# Side chains at the interface of a minibinder and ribosomal protein eS24

Our target is the small ribosomal subunit protein eS24, from Euryarchaeota.

Target sequence: MEITITSQTENVLLNRKEIGFSITFTGATPSRKMVHAKLAAMLSAPKDQLVIGSLHNRFGLTEITGDARVYTSAEYLKKIEPEYIRKRGMAGEEEGNADAQDAPSGDAAEAS

Starting binder: SAQFERDIAQFSPRTQRILRQFRAVARELRRWGPNDERKFMELIMEIMGKVLRLTGDPRVLAVMRAVVEAQ

Backbone model:
């Protein structure tokens, strides 16, 4: 898939940049996890400071438009973004890979 | 919203832009967990203080209060 940044706007009130983007792809529709990882790399942003907002499938063609937000700190992101948005656009990837986390054995020190 | 645009018309273009951002922020914060009034108030008060600092014009306070009450 190929992501194009279509806009970047500073939101000084929320200590974040608001990113507009479009995606072109062939084959299967990209997942939120794939989009999140690629955007983080493109923006040189830590994954815990980036959240995907909306993804809209644009008519007929293999094209999606979306928005994302990059915060100045992970703590501020957690302060502003509700938990379900964070899980949907950030932690969902880890949760998919973290099926083994049901057993919090080796994670006693990481308690989450 | 038409009222909001009239209320801000007397400010500089920069202040108007900040106040539009504030309204969008207030709407966004109100939609978060609709049952979390304490979290909303904590964040909105912090952001209102930021708007006052950024604009340097205490008259924005009345506009911001009206925006919050309309949520």
């Amino acid at each position: 898939m190929e992501i194009t940044i279509t806009s970047q706007t500073e939101n000084v009130l929320l200590n974040r940049k608001e990113i507009g983007f479009s995606i072109t792809f062939t084959g299967a529709t990209p997942s939120r996890k794939m989009v999140h990882a690629k955007l983080a790399a493109m923006l040189s942003a830590p994954k815990d400071q980036l959240v995907i907002g909306s993804l809209h499938n644009r008519f007929g063609l293999t094209e999606i438009t979306g928005d994302a937000r990059v915060y100045t700190s992970a703590e501020y992101l957690k302060k502003i973004e509700p938990e379900y948005i964070r899980k949907r656009g950030m932690a969902g990837e880890e949760e998919g890979n973290a099926d083994a986390q049901d057993a919090p054995s080796g994670d006693a020190a990481e308690a989450s | 919203s038409a009222q909001f645009e009239r209320d801000i018309a007397q400010f500089s273009p920069r202040t108007q832009r900040i106040l539009r951002q504030f309204r969008a922020v207030a709407r966004e914060l109100r939609r978060w967990g609709p049952n979390d009034e304490r979290k909303f108030m904590e964040l909105i008060m912090e952001i209102m203080g930021k708007v006052l600092r950024l604009t340097g014009d205490p008259r924005v306070l009345a506009v911001m209060r009206a925006v919050v009450e309309a949520q």

Every structure here is a computed model, and every binding outcome is a prediction rather than a measurement.

## Around the target's Leu13 and Lys79

Adding Lys50Gln to the binder should make binding weaker. On the binder's third helix, Lys50 rests against the target's Leu13 and hydrogen-bonds to its Asn15. Glutamine keeps the leucine contact but bonds to the target's Val12 backbone instead, apparently a poor exchange. The starting design remains our baseline, the best so far.

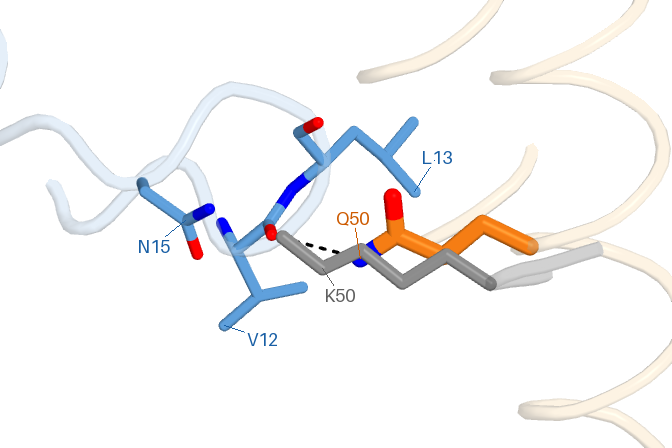
Lys50Gln, with the old side chain gray, the new one orange, and target residues Val12, Leu13 and Asn15 blue. Here and below, any dashes link polar atoms that lie close in one sampled model; only those that persist from model to model count as bonds in the text.

Taken as a pair, Gln21Met and Glu46Asp may well bind the target more tightly than the baseline, the models suggest. On binder helix 2, position 21 trades a hydrogen bond to the target's Glu10 backbone for packing along Asn11, Val12 and Leu13, a stretch that plausibly suits flexible, nonpolar methionine. Asp46 preserves the salt bridge to target Lys79. The binder's Arg31 also gains a salt bridge to target Glu81 and contact with Pro82, though it approaches the like-charged Arg69. We carry both swaps forward.

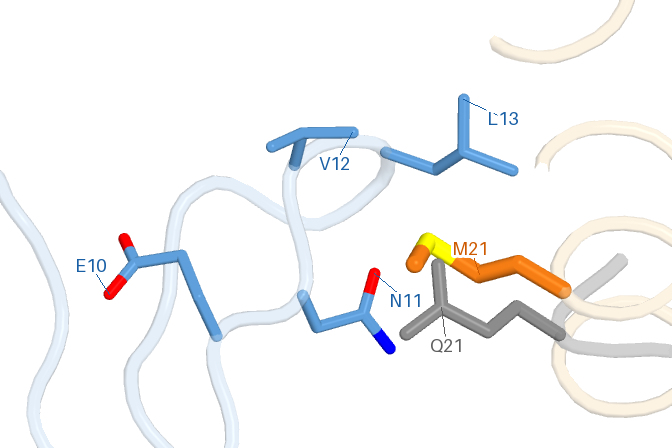
Gln21Met beside target residues Glu10, Asn11, Val12 and Leu13.

If I had to sum up the prediction for Asp46Glu in a word, it'd be neutral. Either acid pairs with target Lys79, and binder Arg31 lets go of the target's Glu81 and Pro82 at no evident cost. Since this undoes half of the previous pair, Met21 probably explains that gain. We keep Asp46.

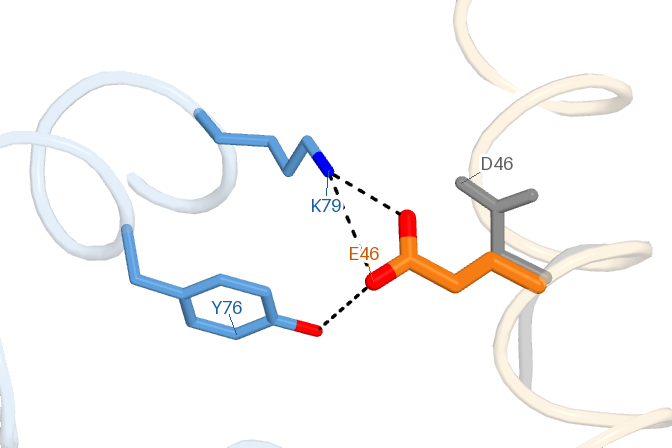
Asp46Glu with target residues Tyr76 and Lys79.

## The faces of binder helices 2 and 3

Adding Glu28Tyr and Arg31Asn should make binding far weaker. In the baseline, binder Glu28 forms a salt bridge with target Arg16, and binder Arg31 with target Glu81. Uncharged replacements cannot form those bridges, which may be the trouble, but the variant cannot be placed reliably on the target. We drop it.

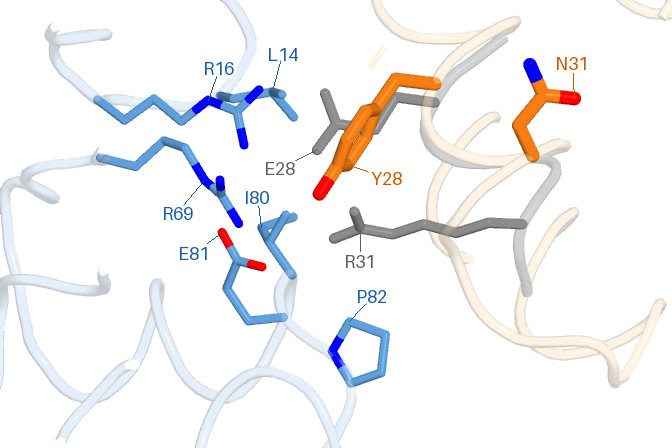
Glu28Tyr and Arg31Asn laid onto the earlier design's pose, near target Arg16, Arg69, Glu81 and Pro82.

The variant with Phe22Ala and Ile47Leu may well match the baseline in predicted binding. Binder position 22 only grazes target Leu13 with either side chain, and leucine at 47 leans on that same residue as isoleucine does. The binder's Lys50 loses its hydrogen bonds to the target's Val12 backbone and Asn15, with no net penalty. Neither swap is kept.

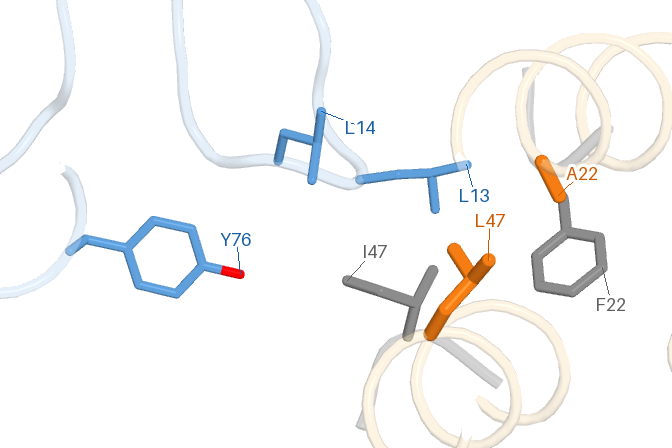
Ile47Leu and Phe22Ala with target Leu13, Leu14 and Tyr76.

My summary of the prediction for Val25Met with Leu43Tyr is much worse. The binder's Val25 sits against target Leu13 and Leu14, and its Leu43 against target Lys79. Larger side chains may crowd these spots, but the variant's placement is too uncertain to tell, and I can't blame either swap separately. The baseline stands.

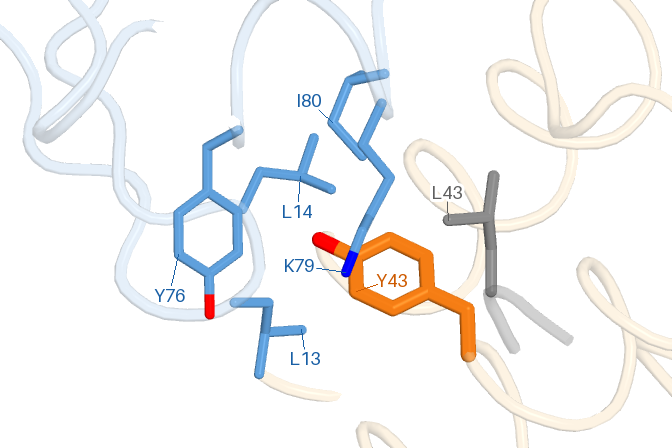
Leu43Tyr with target Leu13, Leu14, Tyr76, Lys79 and Ile80.

Putting Leu43Trp and Asp46Trp into the binder should weaken binding greatly. Both rings find partners: Trp43 lies against target Tyr76, Lys79 and Ile80, and Trp46 against Tyr76. But the salt bridge to Lys79 disappears, and binder Arg31 leaves the target's Glu81 and Pro82. Extra aromatic surface seems not to repay what it displaces, so we discard both.

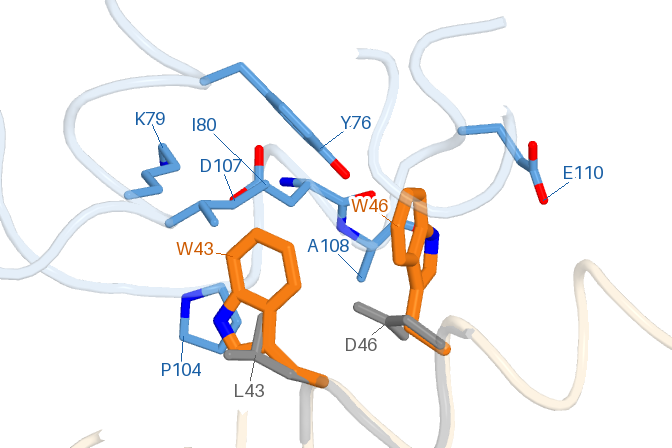
Leu43Trp and Asp46Trp, the old binder laid onto the new pose, near target Tyr76, Lys79 and Ile80.

Taken together, Arg31His and Lys50Met may well bind far less tightly than the baseline, going by the models. Histidine has no stable contact where arginine reaches target Glu81 and Pro82. Methionine still touches target Leu13 but cannot donate lysine's hydrogen bonds to Asn15 and the Val12 backbone. Binder Trp32 also loses a hydrogen bond to the target's Ile80 backbone. These polar losses may add up, and we keep neither swap.

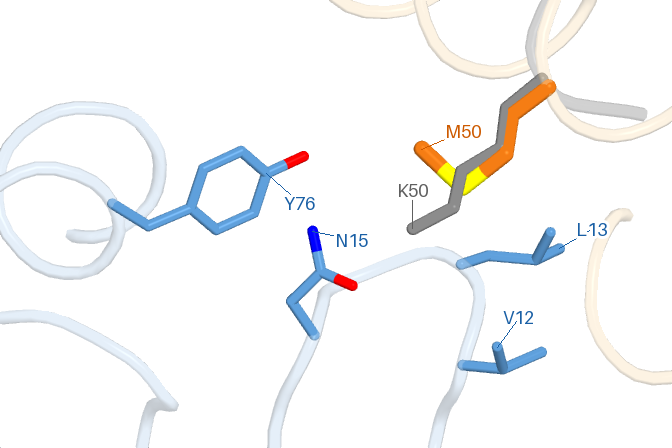
Lys50Met among target residues Val12, Leu13, Asn15 and Tyr76.

In short, the forecast for Met21Phe with Glu28Ala is far worse. A rigid ring replaces the methionine lying along target Asn11, Val12 and Leu13, while alanine removes the acid paired with target Arg16. Either could hurt, and no trustworthy arrangement emerges to tell us which. We set the pair aside.

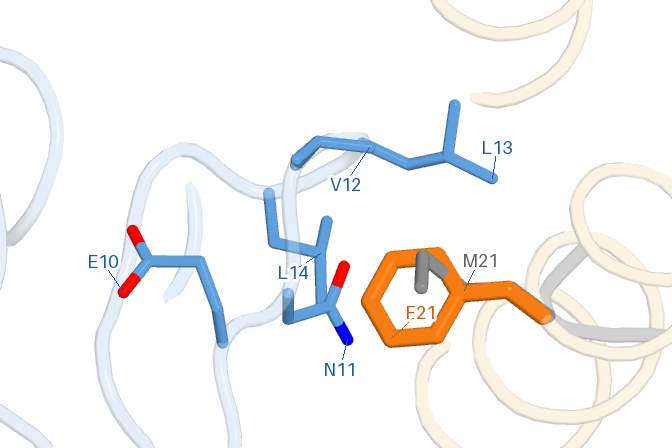
Met21Phe laid onto the earlier design's pose, beside target Glu10 through Leu14.

## Across from the target's Asn11 and Arg16

Adding Val25Asp and Asp46Glu should make binding tighter. Binder position 25 gives up target Leu13, keeps Leu14 and gains a hydrogen bond to Asn11, despite the like-charged Glu18 nearby. Glu46 holds the bridge to target Lys79 and adds a hydrogen bond to Tyr76. Binder Lys50 also bonds to that tyrosine, releasing the target's Val12 backbone, and binder Leu43 reaches target Ile80.

Because Asp46Glu alone is neutral on this same baseline, I infer that Asp25 matters, perhaps in cooperation with Glu46. A polar group can suit a site beside leucines when it has a bonding partner. Both swaps enter the baseline.

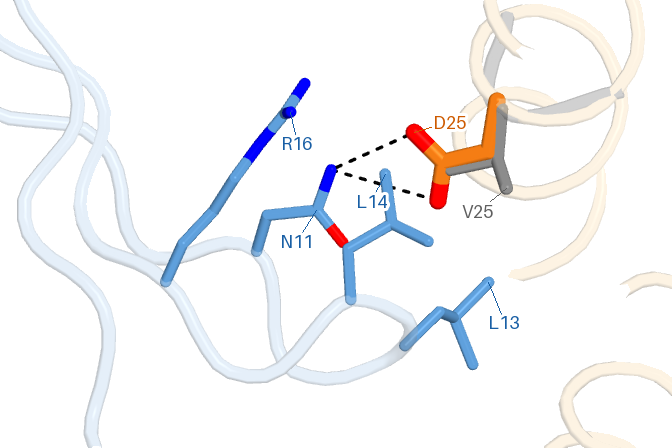
Val25Asp, the old binder laid onto the new pose, with target Asn11, Leu13, Leu14 and Arg16.

Taken alone, the Trp32Arg variant may well equal the baseline's predicted affinity. The tryptophan only brushes target Pro82, so there may be little to lose. Arginine lands near the target's positive Arg16 and Arg69, and the binder shifts position, yet no penalty shows. We retain Trp32.

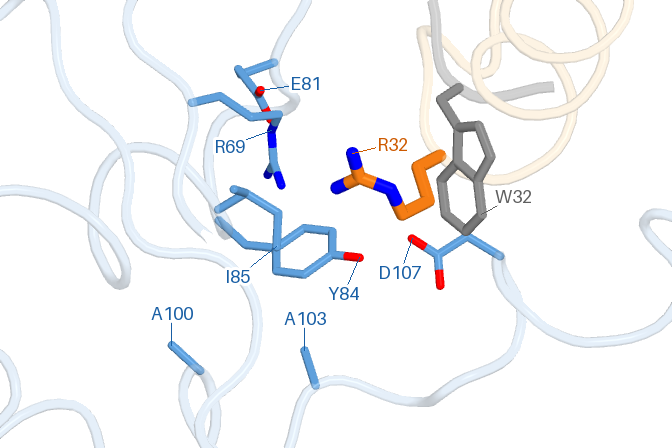
Trp32Arg with target Arg69, Glu81, Tyr84 and Ile85.

If I had to sum up Glu28Asp with Ile47Trp, the prediction would be much worse. One swap shortens the acid facing target Arg16, and the other puts a bulky ring where isoleucine meets target Leu13. Lost reach and crowding are both plausible, but without a dependable model of the complex they remain guesses. The baseline is unchanged.

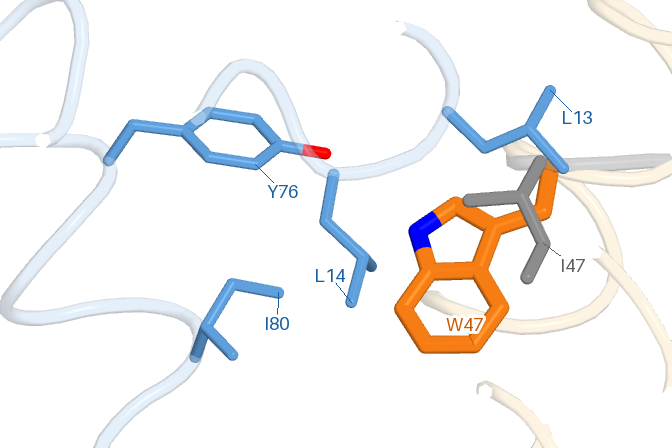
Ile47Trp laid onto the earlier design's pose, with target Leu13, Leu14, Tyr76 and Ile80.

## The loop between binder helices 2 and 3

Introducing Asn35Phe and Glu46His should make binding weaker. Binder position 35, previously without a steady partner, now touches target Tyr84. Histidine at 46, however, only skims target Tyr76 and Lys79, where glutamate makes a hydrogen bond and a salt bridge. That loss probably outweighs the new contact, and neither swap stays.

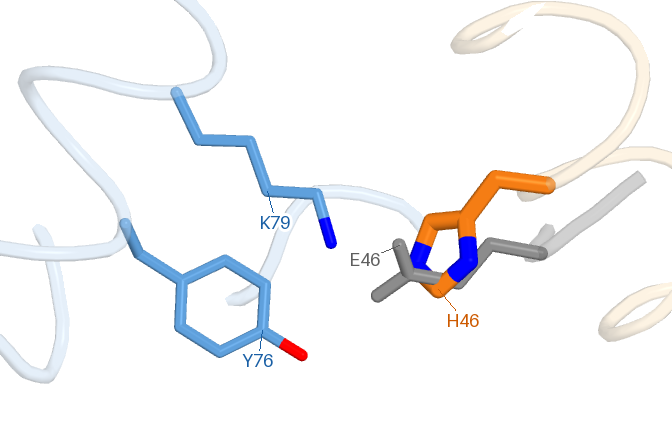
Glu46His beside target Tyr76 and Lys79.

On its own, the Gly33Tyr variant may well bind more tightly than the baseline, according to the models. Glycine in this binder loop makes no lasting contact. Tyrosine hydrogen-bonds to the target's Ile80 backbone and lies against Pro82, and proline rings are good partners for aromatics. Next door, binder Trp32 gains contact with target Arg69 and Ile85. The gain seems to come from extending the interface, and we carry Tyr33 forward.

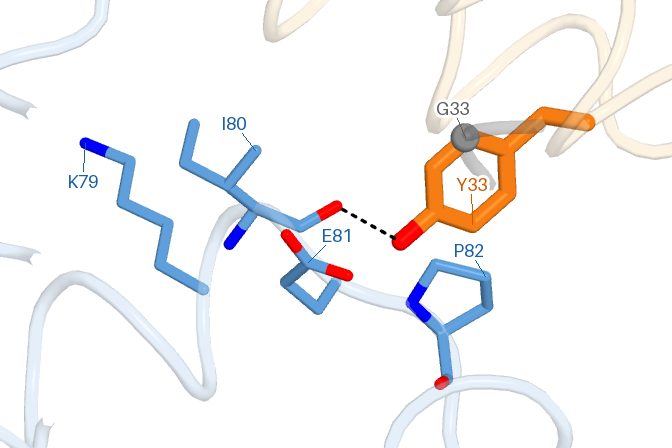
Gly33Tyr with target Lys79, Ile80, Glu81 and Pro82.

## The binder's central and outer helices

In a word, the expected effect of Ile47Leu is neutral. The side chain moves from target Leu13 to Leu14, while binder Met21 picks up target Val12 and binder Lys50 loses its bond to target Tyr76. Either medium-sized hydrophobic residue appears to serve, and we stay with isoleucine.

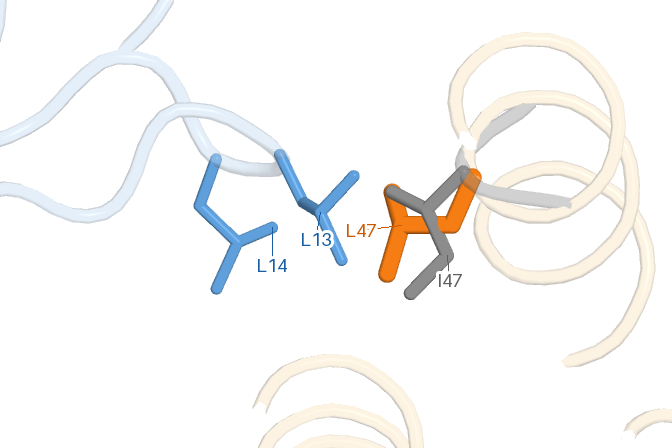
Ile47Leu beside target Leu13 and Leu14.

Adding Glu28Asp to the binder should make binding far weaker. Both acids form the salt bridge to target Arg16, so the contacts don't explain the drop. Perhaps the shorter side chain reaches its partner only at a cost to the overall fit. This swap could account for the earlier result with Ile47Trp, leaving that tryptophan's own effect unknown. Glu28 stays.

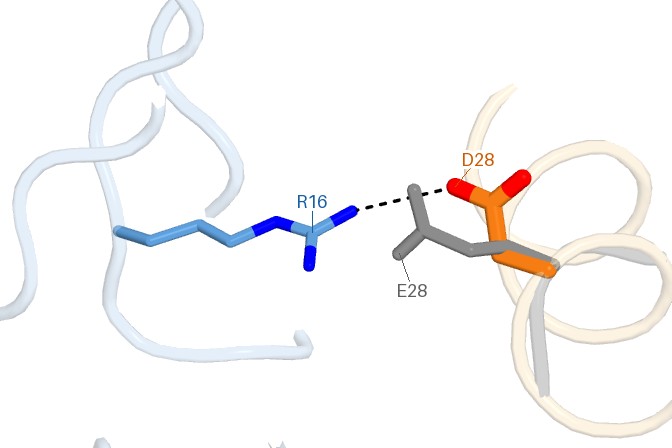
Glu28Asp, the old binder laid onto the new pose, with target Arg16.

Taken alone, the Glu69Ala variant is predicted to bind about as tightly as the baseline. This position on binder helix 4 has no consistent contact with the target before or after, which probably explains the indifference. We leave it as glutamate.

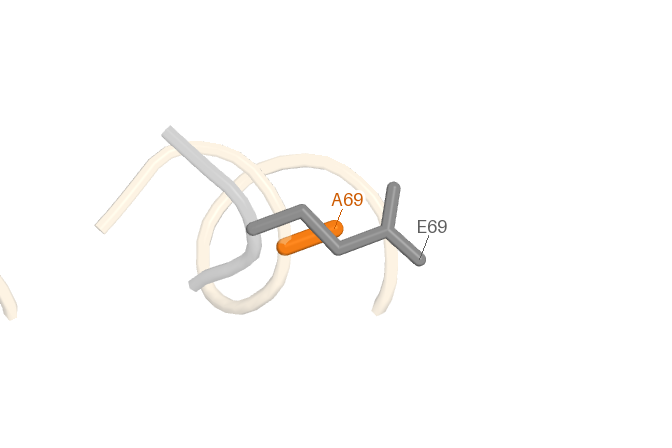
Glu69Ala, with no target residue close enough to be drawn.

My one word for the prediction on Ala2Gly with Trp32Lys is neutral. Position 2, on binder helix 1, engages nothing on the target either way. Trp32 spreads across target Arg69, Ile80, Glu81, Pro82 and Ile85. Lysine keeps Pro82 and forms a salt bridge to Glu81, though it sits near the target's positive Arg16 and Arg69, and binder Glu28 ends up near the target's negative Glu18 and Glu81. The new bridge may offset the lost packing. We adopt neither swap.

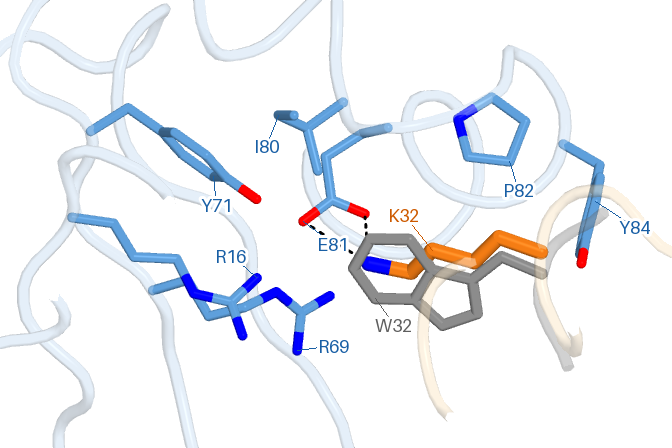
Trp32Lys with target Arg16, Arg69, Ile80, Glu81 and Pro82.

Adding Leu43Glu and Ile47Trp should make binding much weaker. The binder's Leu43 nestles against target Lys79 and Ile80, and its Ile47 against target Leu13. A charge at one site or bulk at the other could spoil that packing, but the models settle on no convincing placement. We keep the baseline.

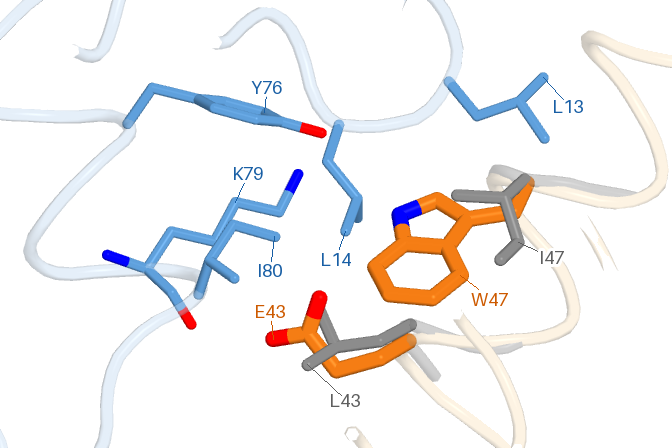
Leu43Glu and Ile47Trp laid onto the earlier design's pose, near target Leu13, Leu14, Tyr76, Lys79 and Ile80.

## The whole interface

The best design overall carries Gln21Met, Val25Asp and Gly33Tyr, with position 46 back at its original glutamate. It is predicted to bind far better than the start, and its interface is modelled with confidence.

Final binder: SAQFERDIAQFSPRTQRILRMFRADARELRRWYPNDERKFMELIMEIMGKVLRLTGDPRVLAVMRAVVEAQ

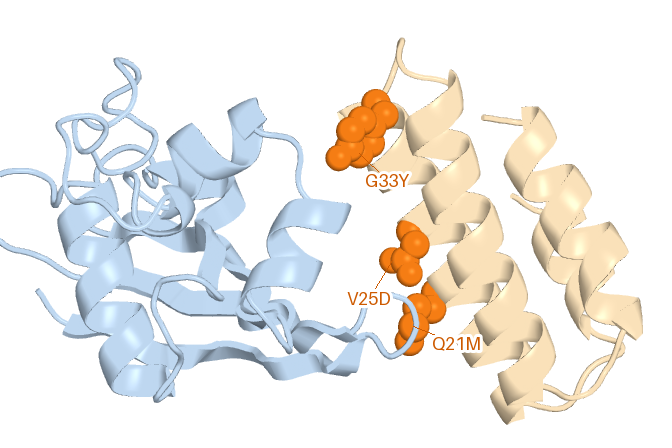
The final complex, with the target pale blue, the binder pale orange, and side chains that differ from the start as orange spheres.

So what does this target want? Around its Leu13 loop, the predictions favor nonpolar contact from binder Met21, Ile47 and Val51, with leucine equally acceptable at 47. They also favor polar partners at the rim: binder Asp25 for target Asn11, and binder Lys50 for target Asn15, Tyr76 and the Leu13 backbone. Opposite target Arg16, they strongly prefer glutamate to aspartate at binder position 28, so charge alone seems insufficient.

Along the target's stretch from Tyr76 to Ile85, they favor binder Leu43 against Lys79 and Ile80, an acid at binder position 46 for Lys79, and binder Tyr33 against Pro82 and the Ile80 backbone. Binder Lys39 adds a hydrogen bond to the target's Lys79 backbone. Binder Trp32 touches a broad patch, yet appears replaceable by a long basic side chain.

The predictions argue against shortening the binder's Glu28 or turning its Lys50 into glutamine. More tentatively, because those swaps come in pairs, they discourage removing the acid at 28 or 46, and putting a large ring or a negative charge at 43.